# Fitting an antibody to a LytTR family regulator

The site on this LytTR family transcriptional regulator from Bacteroidota posed a mixed chemical problem. Aromatic and aliphatic side chains lay among charged and polar ones, so a binder had to cover greasy surface while offering partners to the polar groups it buried. Every structure and binding effect described here was computed, not measured.

Target sequence: MLIPASTSSASDASDSVLQLYFRGSRQHVFQASDLVCLQGDGNYTWLHWRNRPSIIMPKTLKQLAGMLPADGFVRVHRNSIVNCEYIERVERLKTGLGAIHLLNGTVVPVSRRRWEVISELLCNA

Starting antibody Fv: VH: QVQLQQSGPRLVRPSQTLSLTCAISGDSISGTGSVWSWIRQSPSRGLEWLGRTYYYSGWENDYAVSVKSRITVNPDTSRNQFTLQLNSVTPEDTALYYCARAIGGTVYEAFAYWGQGTLVTVSS VL: QSALTQPASVSGSPGQSITISCTGTSSGAVSLNHVTWYQQHPDKAPKVLLYYPSKRPSGVSSRFSGSKSGNTASLTISGLQAEDQADYHCSSLTIDSSWVFGGGTKLTVL

Here is the predicted structure of the unmutated complex.
Amino acid sequence: MLIPASTSSASDASDSVLQLYFRGSRQHVFQASDLVCLQGDGNYTWLHWRNRPSIIMPKTLKQLAGMLPADGFVRVHRNSIVNCEYIERVERLKTGLGAIHLLNGTVVPVSRRRWEVISELLCNA
Amino acid sequence: QVQLQQSGPRLVRPSQTLSLTCAISGDSISGTGSVWSWIRQSPSRGLEWLGRTYYYSGWENDYAVSVKSRITVNPDTSRNQFTLQLNSVTPEDTALYYCARAIGGTVYEAFAYWGQGTLVTVSS
Amino acid sequence: QSALTQPASVSGSPGQSITISCTGTSSGAVSLNHVTWYQQHPDKAPKVLLYYPSKRPSGVSSRFSGSKSGNTASLTISGLQAEDQADYHCSSLTIDSSWVFGGGTKLTVL
Repeated sequence: MLIPASTSSASDASDSVLQLYFRGSRQHVFQASDLVCLQGDGNYTWLHWRNRPSIIMPKTLKQLAGMLPADGFVRVHRNSIVNCEYIERVERLKTGLGAIHLLNGTVVPVSRRRWEVISELLCNA
Repeated sequence: QVQLQQSGPRLVRPSQTLSLTCAISGDSISGTGSVWSWIRQSPSRGLEWLGRTYYYSGWENDYAVSVKSRITVNPDTSRNQFTLQLNSVTPEDTALYYCARAIGGTVYEAFAYWGQGTLVTVSS
Repeated sequence: QSALTQPASVSGSPGQSITISCTGTSSGAVSLNHVTWYQQHPDKAPKVLLYYPSKRPSGVSSRFSGSKSGNTASLTISGLQAEDQADYHCSSLTIDSSWVFGGGTKLTVL
């Protein structure tokens, strides 16, 4: 199941900011276009960026997905959301599972259930 | 190749400020994705990350909770170096201090480049 | 009180496989998905062995491998050799975006 983007302005996804609260509940502002992927880890989620240190949030992937821009982010696994801008290639495995290779070298699994939707959104590579 | 060269005093008196410098060669301190950290090592506490500086829409700092009230890490772009200042030191701050650079890239944060280490003794 | 707990020492004979554990404590609130392992010989700075559980930098032997199960990350050294005698450290991020290290494990090759 795809997670809807969090912003109300879909046309400005490339200029969208992401406001997060961490480190003593301070607000931090990021460019959503710098966010490469999100990976769930129990009750925590890793945010991996192209140009800054990773952040661990004490929030579920579902909670964070609601804060993402309307376009540009696709949930590819129960534990993973990727930014389409950072997809290098998509690999289809014999079992119907897939793998997405990101520009930063990360390989993210794609669940069987999500493959068809992802193929339509990303064009088969 | 990135190289980190440390300098600073080896003996500091209690209540004074410990100041160390890490000079960077082979890359710019403001290079994309570069993260510059101070790490110390003592027999009683092992390796201990103290803090970092990095450039993301401006210079940012993160500090370990244990030293946050006493630490400052400053970049110096004109000299291509960064510094550690640790205020109000006690003998418990005696350690081998390293500067380190994390591996570039967005998802892999490992300290691949280390300075030579500076053993700092805090004693009267 | 450390957020990551390692055994103080392990030992093995040449040719054997050994495993070093790194366990997150509940008080530390650490994530083990991105554990990094370091090797440190006497009087040297630590050297990266593995990151992102099992990714090896160029020049690191395939005898070193990593895994994670539950709240424990593991470093396995197969085909133990004399030069593997060193201290081994694990590290990860806490939820407040600080790096933490385990207490270190001294490996003795018998």

Residues are numbered sequentially along each chain, not by an antibody convention. In the starting model, the heavy chain gathered around target Asn51 to Ser54, while the light chain met target Asp41, Tyr44 and Trp46. Each trial made one swap in the incumbent, the best design so far.

## 1. Light-chain Ser97Gln

The Ser97Gln variant's affinity was estimated to be higher than that of the starting design. In CDR-L3, serine had only grazed the target. Glutamine packed against target Phe22 and Ile55 and hydrogen-bonded to the backbone of Ile56, suggesting that its extra length brought a polar tip within reach of a partner. The swap was kept.

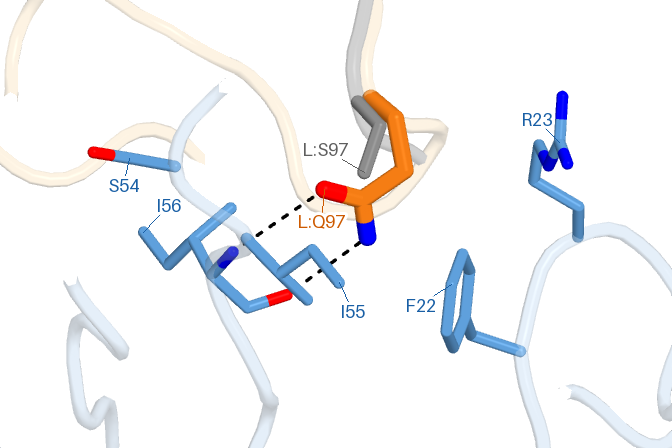
Light-chain Ser97Gln, with the old side chain gray, the new one orange, and target residues including Phe22, Ile55 and Ile56 blue. Dashes in these pictures mark polar contacts in a single prediction; the description keeps to bonds found in a majority of the models.

## 2. Heavy-chain Gly104Ala

For the Gly104Ala variant, the predicted strength of binding grew. This CDR-H3 glycine had made no lasting contact, whereas alanine rested against target Arg52 and Pro53. The added methyl group probably filled a small gap and may have steadied the loop. It joined the incumbent.

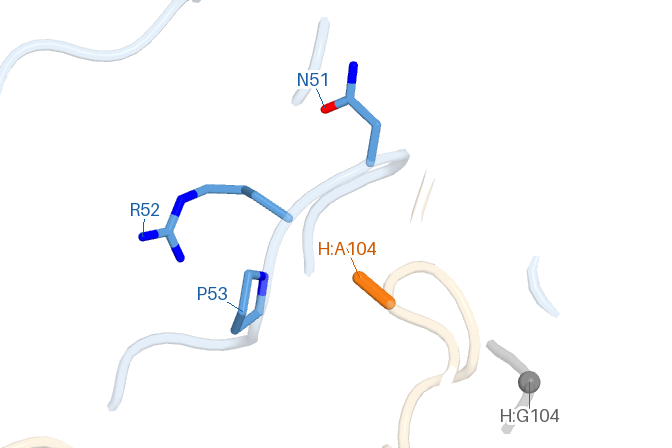
Heavy-chain Gly104Ala beside target Asn51, Arg52 and Pro53, with the old binder laid onto the new pose.

## 3. Heavy-chain Thr32Ser

In mutant Thr32Ser, modelled binding was preserved. Both residues merely brushed target Asn51 from CDR-H1, so threonine's methyl group appeared to contribute little. The incumbent stood.

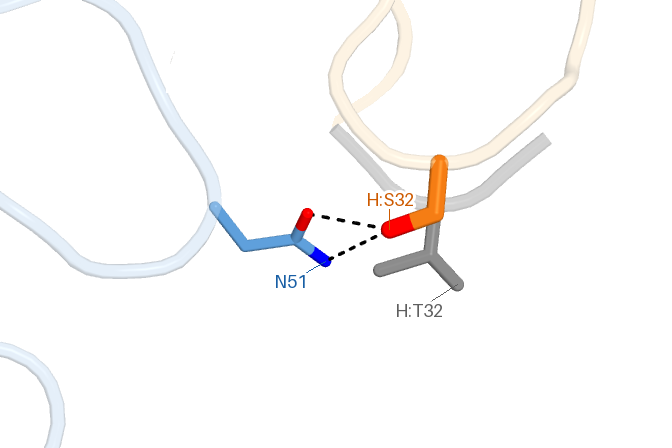
Heavy-chain Thr32Ser beside target Asn51.

## 4. Heavy-chain Glu109Asp

As a variant of the incumbent, Glu109Asp was predicted to bind about equally well. The shorter CDR-H3 acid kept the hydrogen bonds to target Ser54 but stopped packing against Pro53 and Ser54. Heavy-chain Gly105 gained a backbone hydrogen bond with target Trp49, perhaps offsetting that loss. Glutamate stayed.

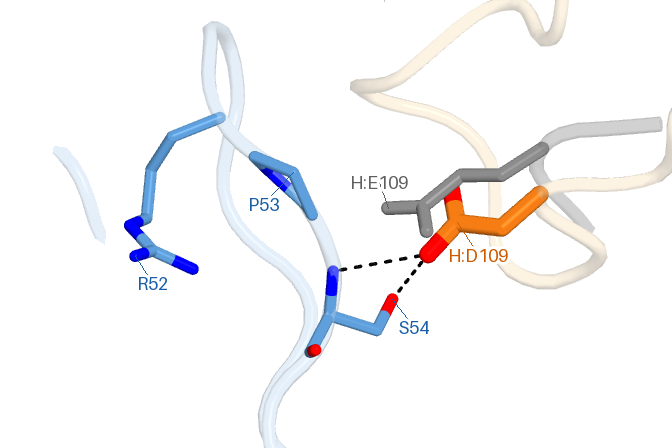
Heavy-chain Glu109Asp with target Arg52, Pro53 and Ser54.

## 5. Light-chain Asp96Ser

The Asp96Ser variant's affinity was estimated to be close to the incumbent's. The CDR-L3 aspartate had only skimmed target Arg23, and serine made no persistent contact. Opposite charges that met so loosely were apparently worth little. The swap was not adopted.

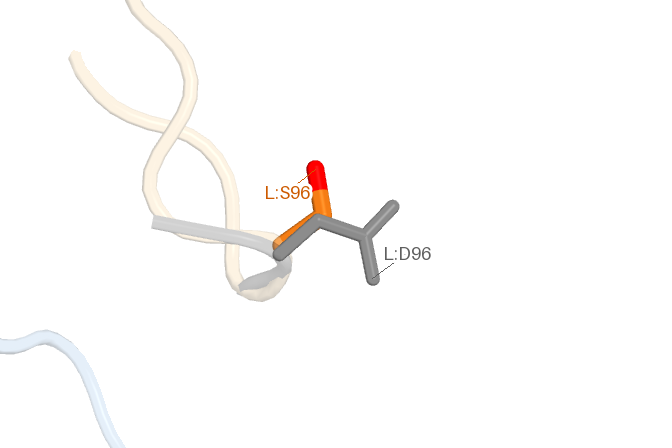
Light-chain Asp96Ser, with no target residue close enough to draw.

## 6. Light-chain Lys55Asn

For the Lys55Asn variant, the computed strength of binding persisted. Neither residue at this CDR-L2 position steadily engaged the target, which probably explained why losing the charge mattered so little. Lysine remained.

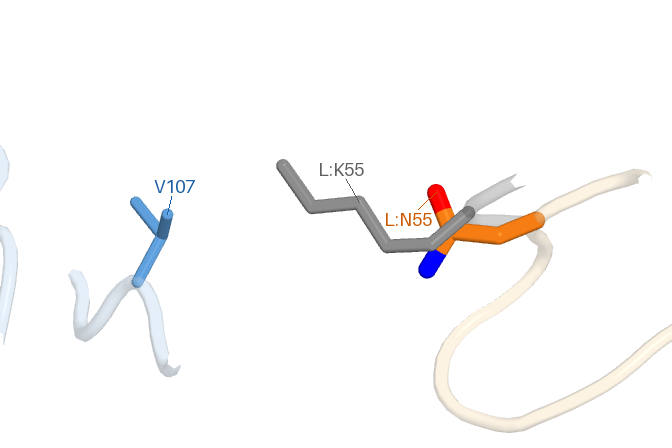
Light-chain Lys55Asn with target Val107.

## 7. Heavy-chain Gly105Ala

In mutant Gly105Ala, predicted binding was diminished. The CDR-H3 glycine had lightly touched target Trp49, Arg50, Arg52 and Asn104, but alanine held no steady contact. Heavy-chain Glu109 also lost packing and a hydrogen bond with target Ser54, and light-chain Asn33 lost its packing against target Asp41.

Glycine permits backbone shapes that alanine disfavors, so the methyl group may have disturbed the loop, although the same swap had helped one position earlier. Glycine was retained.

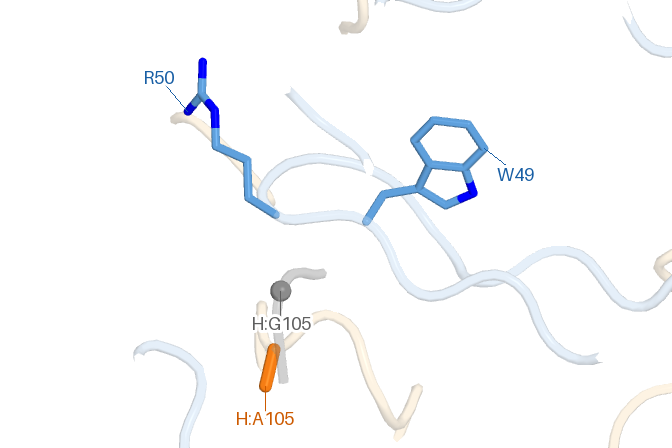
Heavy-chain Gly105Ala near target Trp49 and Arg50.

## 8. Light-chain Asn33Ser

As a variant of the incumbent, Asn33Ser was predicted to be a stronger binder. In CDR-L1, serine kept asparagine's packing against target Asp41 and added a hydrogen bond to target Trp46. Its short hydroxyl side chain plausibly suited the position of the indole NH, outweighing the packing that light-chain His34 lost against target His48. This variant became the incumbent.

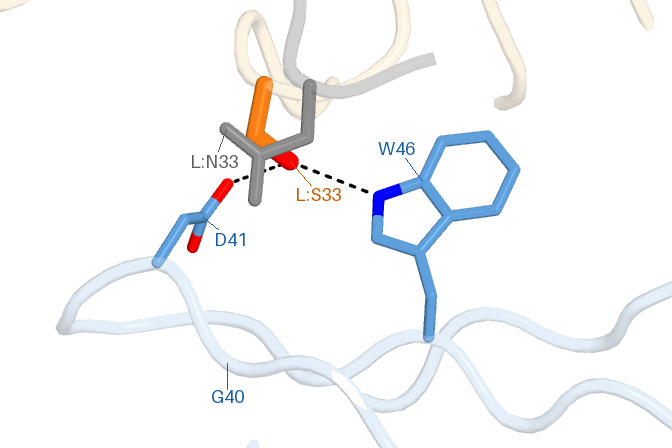
Light-chain Asn33Ser with target Gly40, Asp41 and Trp46.

## 9. Light-chain Ile95Phe

The Ile95Phe variant's affinity was estimated to be lower than the incumbent's. The CDR-L3 isoleucine had lain against target Tyr44 and Pro58, and phenylalanine reached Ile56 and Met57 as well. However, packing was lost between heavy-chain Asp62 and target Arg23, and between light-chain Ser31 and target Tyr44. The ring may have won its contacts at the expense of the wider fit. Isoleucine stayed.

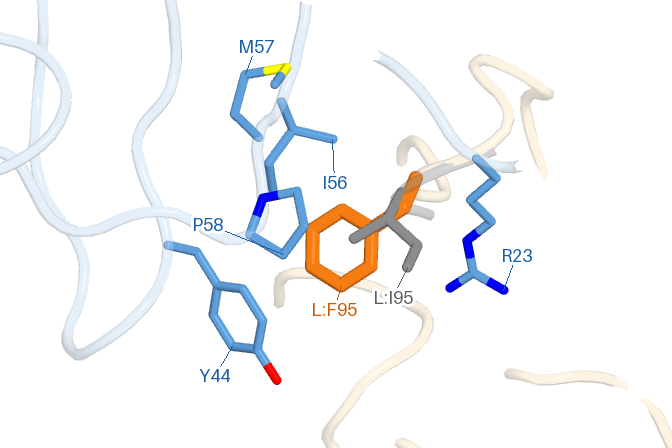
Light-chain Ile95Phe with target Arg23, Tyr44, Ile56, Met57 and Pro58.

## 10. Light-chain Ser31Ile

For the Ser31Ile variant, the predicted strength of binding shrank. This CDR-L1 serine had hydrogen-bonded to target Asp41 and Trp46 while packing against Tyr44, Trp46 and Ile56. Isoleucine touched the same residues but could not supply those bonds, probably leaving polar groups covered and unsatisfied. Among other changes, light-chain His34 lost its hydrogen bond to target Gln39. The swap was discarded.

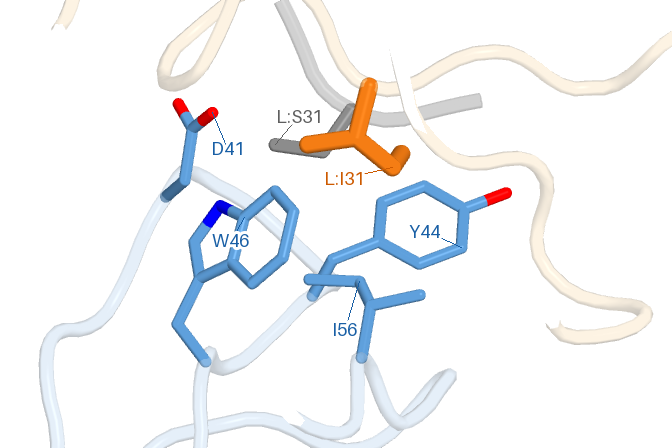
Light-chain Ser31Ile among target Asp41, Tyr44, Trp46 and Ile56.

## 11. Heavy-chain Tyr54Trp

In mutant Tyr54Trp, computed binding was preserved. Tryptophan maintained the CDR-H2 tyrosine's packing against target Pro53, a common pairing of aromatic ring and proline, but gave up its hydrogen bond to target Arg52. A new salt bridge from heavy-chain Glu60 to that arginine may have compensated. The incumbent kept tyrosine.

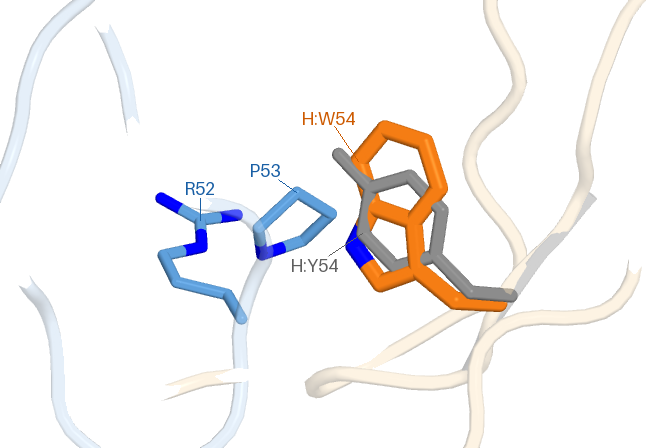
Heavy-chain Tyr54Trp beside target Arg52 and Pro53.

## 12. Heavy-chain Val107Pro

As a variant of the incumbent, Val107Pro was expected to be a similarly effective binder. Proline covered target His48 and Thr106 from CDR-H3, as valine had. Heavy-chain Gly105 gained a backbone hydrogen bond with target Arg52, and heavy-chain Thr106 settled against target Asn104, without evident benefit. Valine remained.

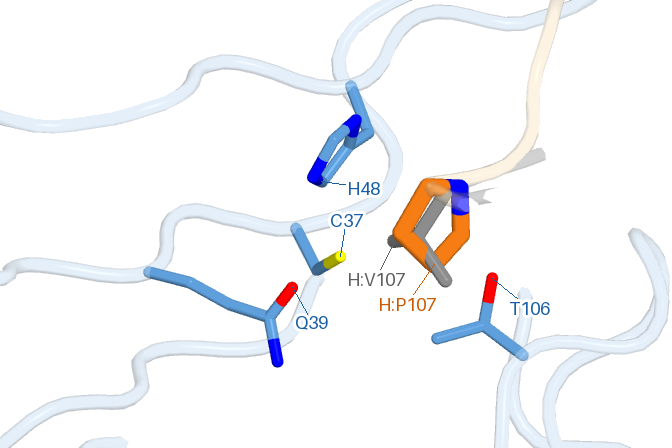
Heavy-chain Val107Pro with target Cys37, Gln39, His48 and Thr106.

## 13. Light-chain Ala29Arg

The Ala29Arg variant's estimated affinity was close to the incumbent's. Like alanine, arginine at this CDR-L1 position only grazed target Tyr44, and its charge apparently found no partner. The incumbent was unchanged.

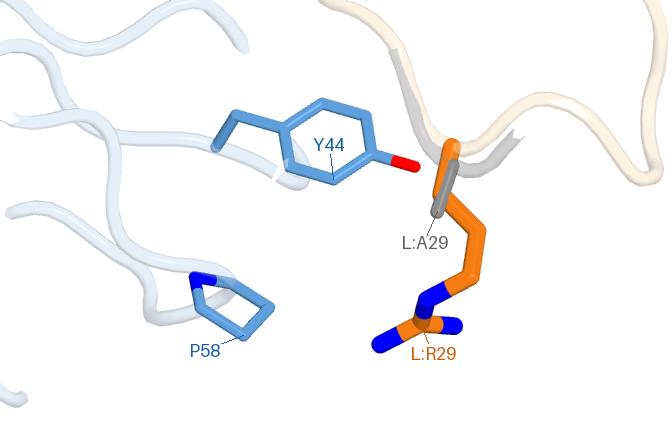
Light-chain Ala29Arg near target Tyr44 and Pro58.

## 14. Heavy-chain Tyr54Asp

For the Tyr54Asp variant, the predicted strength of binding shrank sharply. Aspartate still touched target Pro53 but lost the hydrogen bond to target Arg52, despite its complementary charge. Heavy-chain Tyr56 and Glu60 gained contacts, while heavy-chain Val107 and light-chain Ser31 and Ile95 lost packing against target Thr106, Tyr44 and Pro58, respectively.

Tryptophan had also lacked that hydrogen bond and was tolerated, so the likelier cause was trading an aromatic ring for a small charged group, which may have unsettled the whole interface. The swap was rejected.

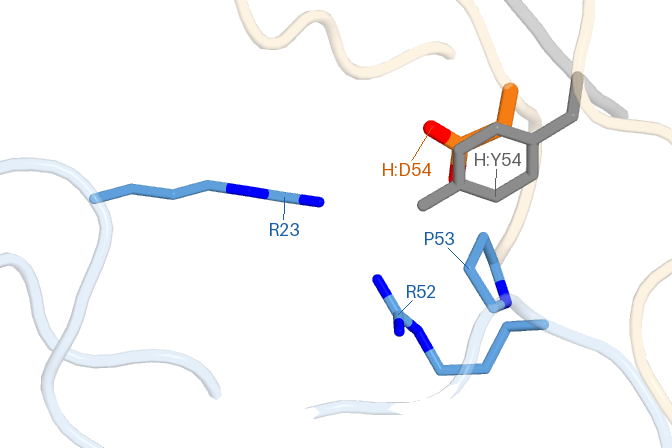
Heavy-chain Tyr54Asp with target Arg23, Arg52 and Pro53.

## 15. Light-chain Ser31Trp

In mutant Ser31Trp, modelled binding was diminished. Tryptophan hydrogen-bonded to the side chain and backbone of target Asp41 and packed against Asp41 and Tyr44, but lost serine's contacts with target Trp46 and Ile56. Heavy-chain Asp62 also stopped packing against target Arg23. Both isoleucine and tryptophan added bulk and forfeited the bond to target Trp46, suggesting that this spot suited a small hydroxyl side chain. Serine stayed.

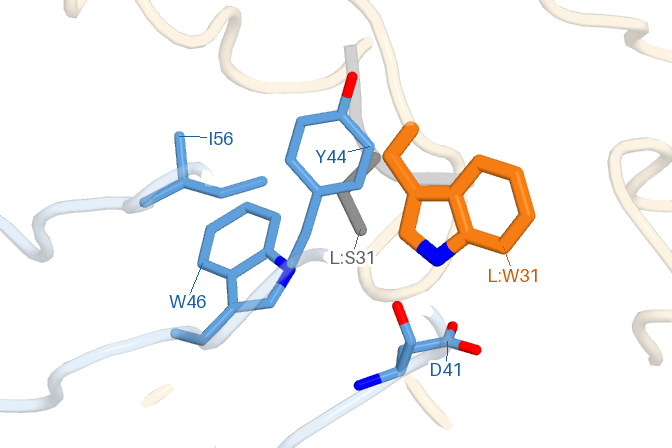
Light-chain Ser31Trp among target Asp41, Tyr44, Trp46 and Ile56.

## 16. Light-chain Thr94Ser

As a variant of the incumbent, Thr94Ser was predicted to bind about as well. Either CDR-L3 residue made only glancing contact with target Ile56, and new packing between heavy-chain Thr106 and target Asn104 brought no clear gain. Threonine was retained.

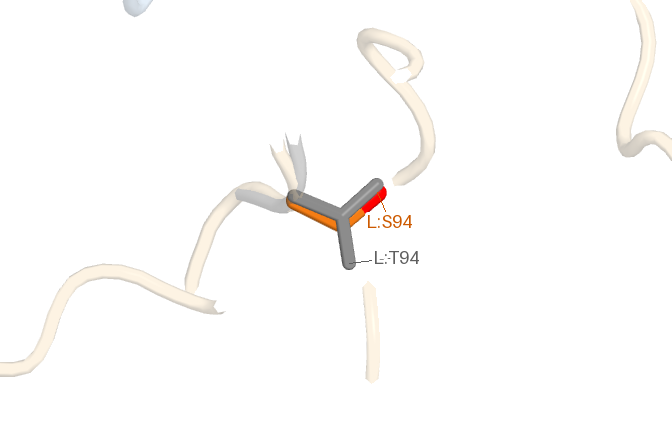
Light-chain Thr94Ser, with no target residue near enough to draw.

## 17. Heavy-chain Val107Ile

The Val107Ile variant's affinity was estimated to be near the incumbent's. Isoleucine lay against target His48 and Thr106, like valine and proline before it, so this position seemed to accept several modest nonpolar shapes. The incumbent stood.

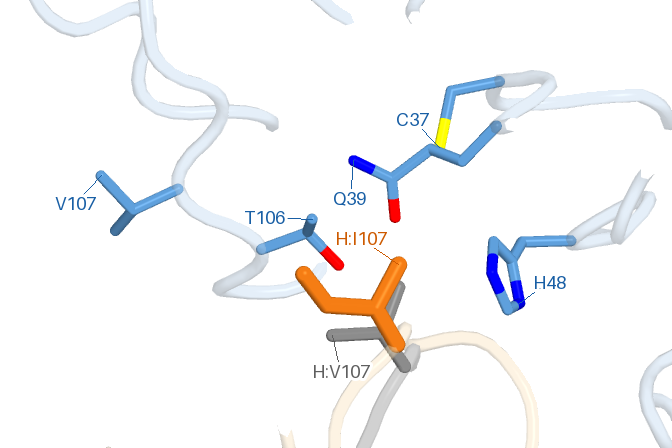
Heavy-chain Val107Ile with target residues including Gln39, His48 and Thr106.

## The final design

The best design combined light-chain Asn33Ser/Ser97Gln with heavy-chain Gly104Ala. It was predicted to bind far better than the starting antibody, and its interface was modelled with confidence.

Final sequence: VH: QVQLQQSGPRLVRPSQTLSLTCAISGDSISGTGSVWSWIRQSPSRGLEWLGRTYYYSGWENDYAVSVKSRITVNPDTSRNQFTLQLNSVTPEDTALYYCARAIAGTVYEAFAYWGQGTLVTVSS VL: QSALTQPASVSGSPGQSITISCTGTSSGAVSLSHVTWYQQHPDKAPKVLLYYPSKRPSGVSSRFSGSKSGNTASLTISGLQAEDQADYHCSSLTIDQSWVFGGGTKLTVL

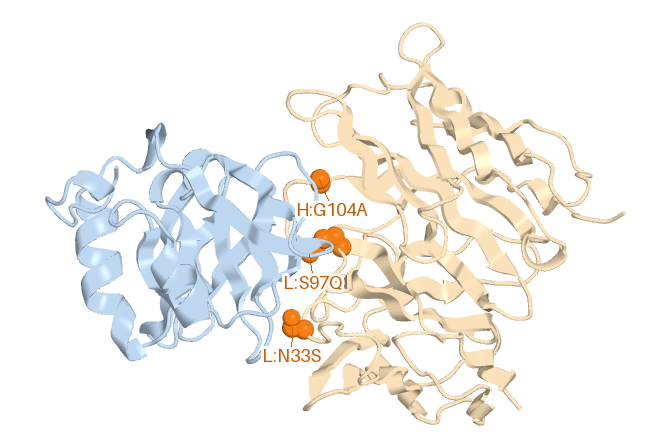
The final complex, with the target pale blue, the binder pale orange, and side chains that differ from the start as orange spheres.

## What this target wants from a binder

Around target Asp41 and Trp46, the predictions favored small hydrogen-bonding side chains, with serine at light-chain positions 31 and 33. They favored glutamine's longer polar reach at light-chain 97, toward the backbone of target Ile56. Against target Arg52 and Pro53, they favored an aromatic ring at heavy-chain 54 and a methyl group at heavy-chain 104.

Either acid served at heavy-chain 109, facing target Ser54, and valine, proline or isoleucine served at heavy-chain 107. Light-chain His34 and heavy-chain Tyr56 and Asp62 also made polar contacts in the final model, but were never varied.

The predictions argued most strongly against aspartate at heavy-chain 54. They also disfavored bulk at light-chain 31, phenylalanine in place of light-chain Ile95, and even a methyl group on heavy-chain Gly105.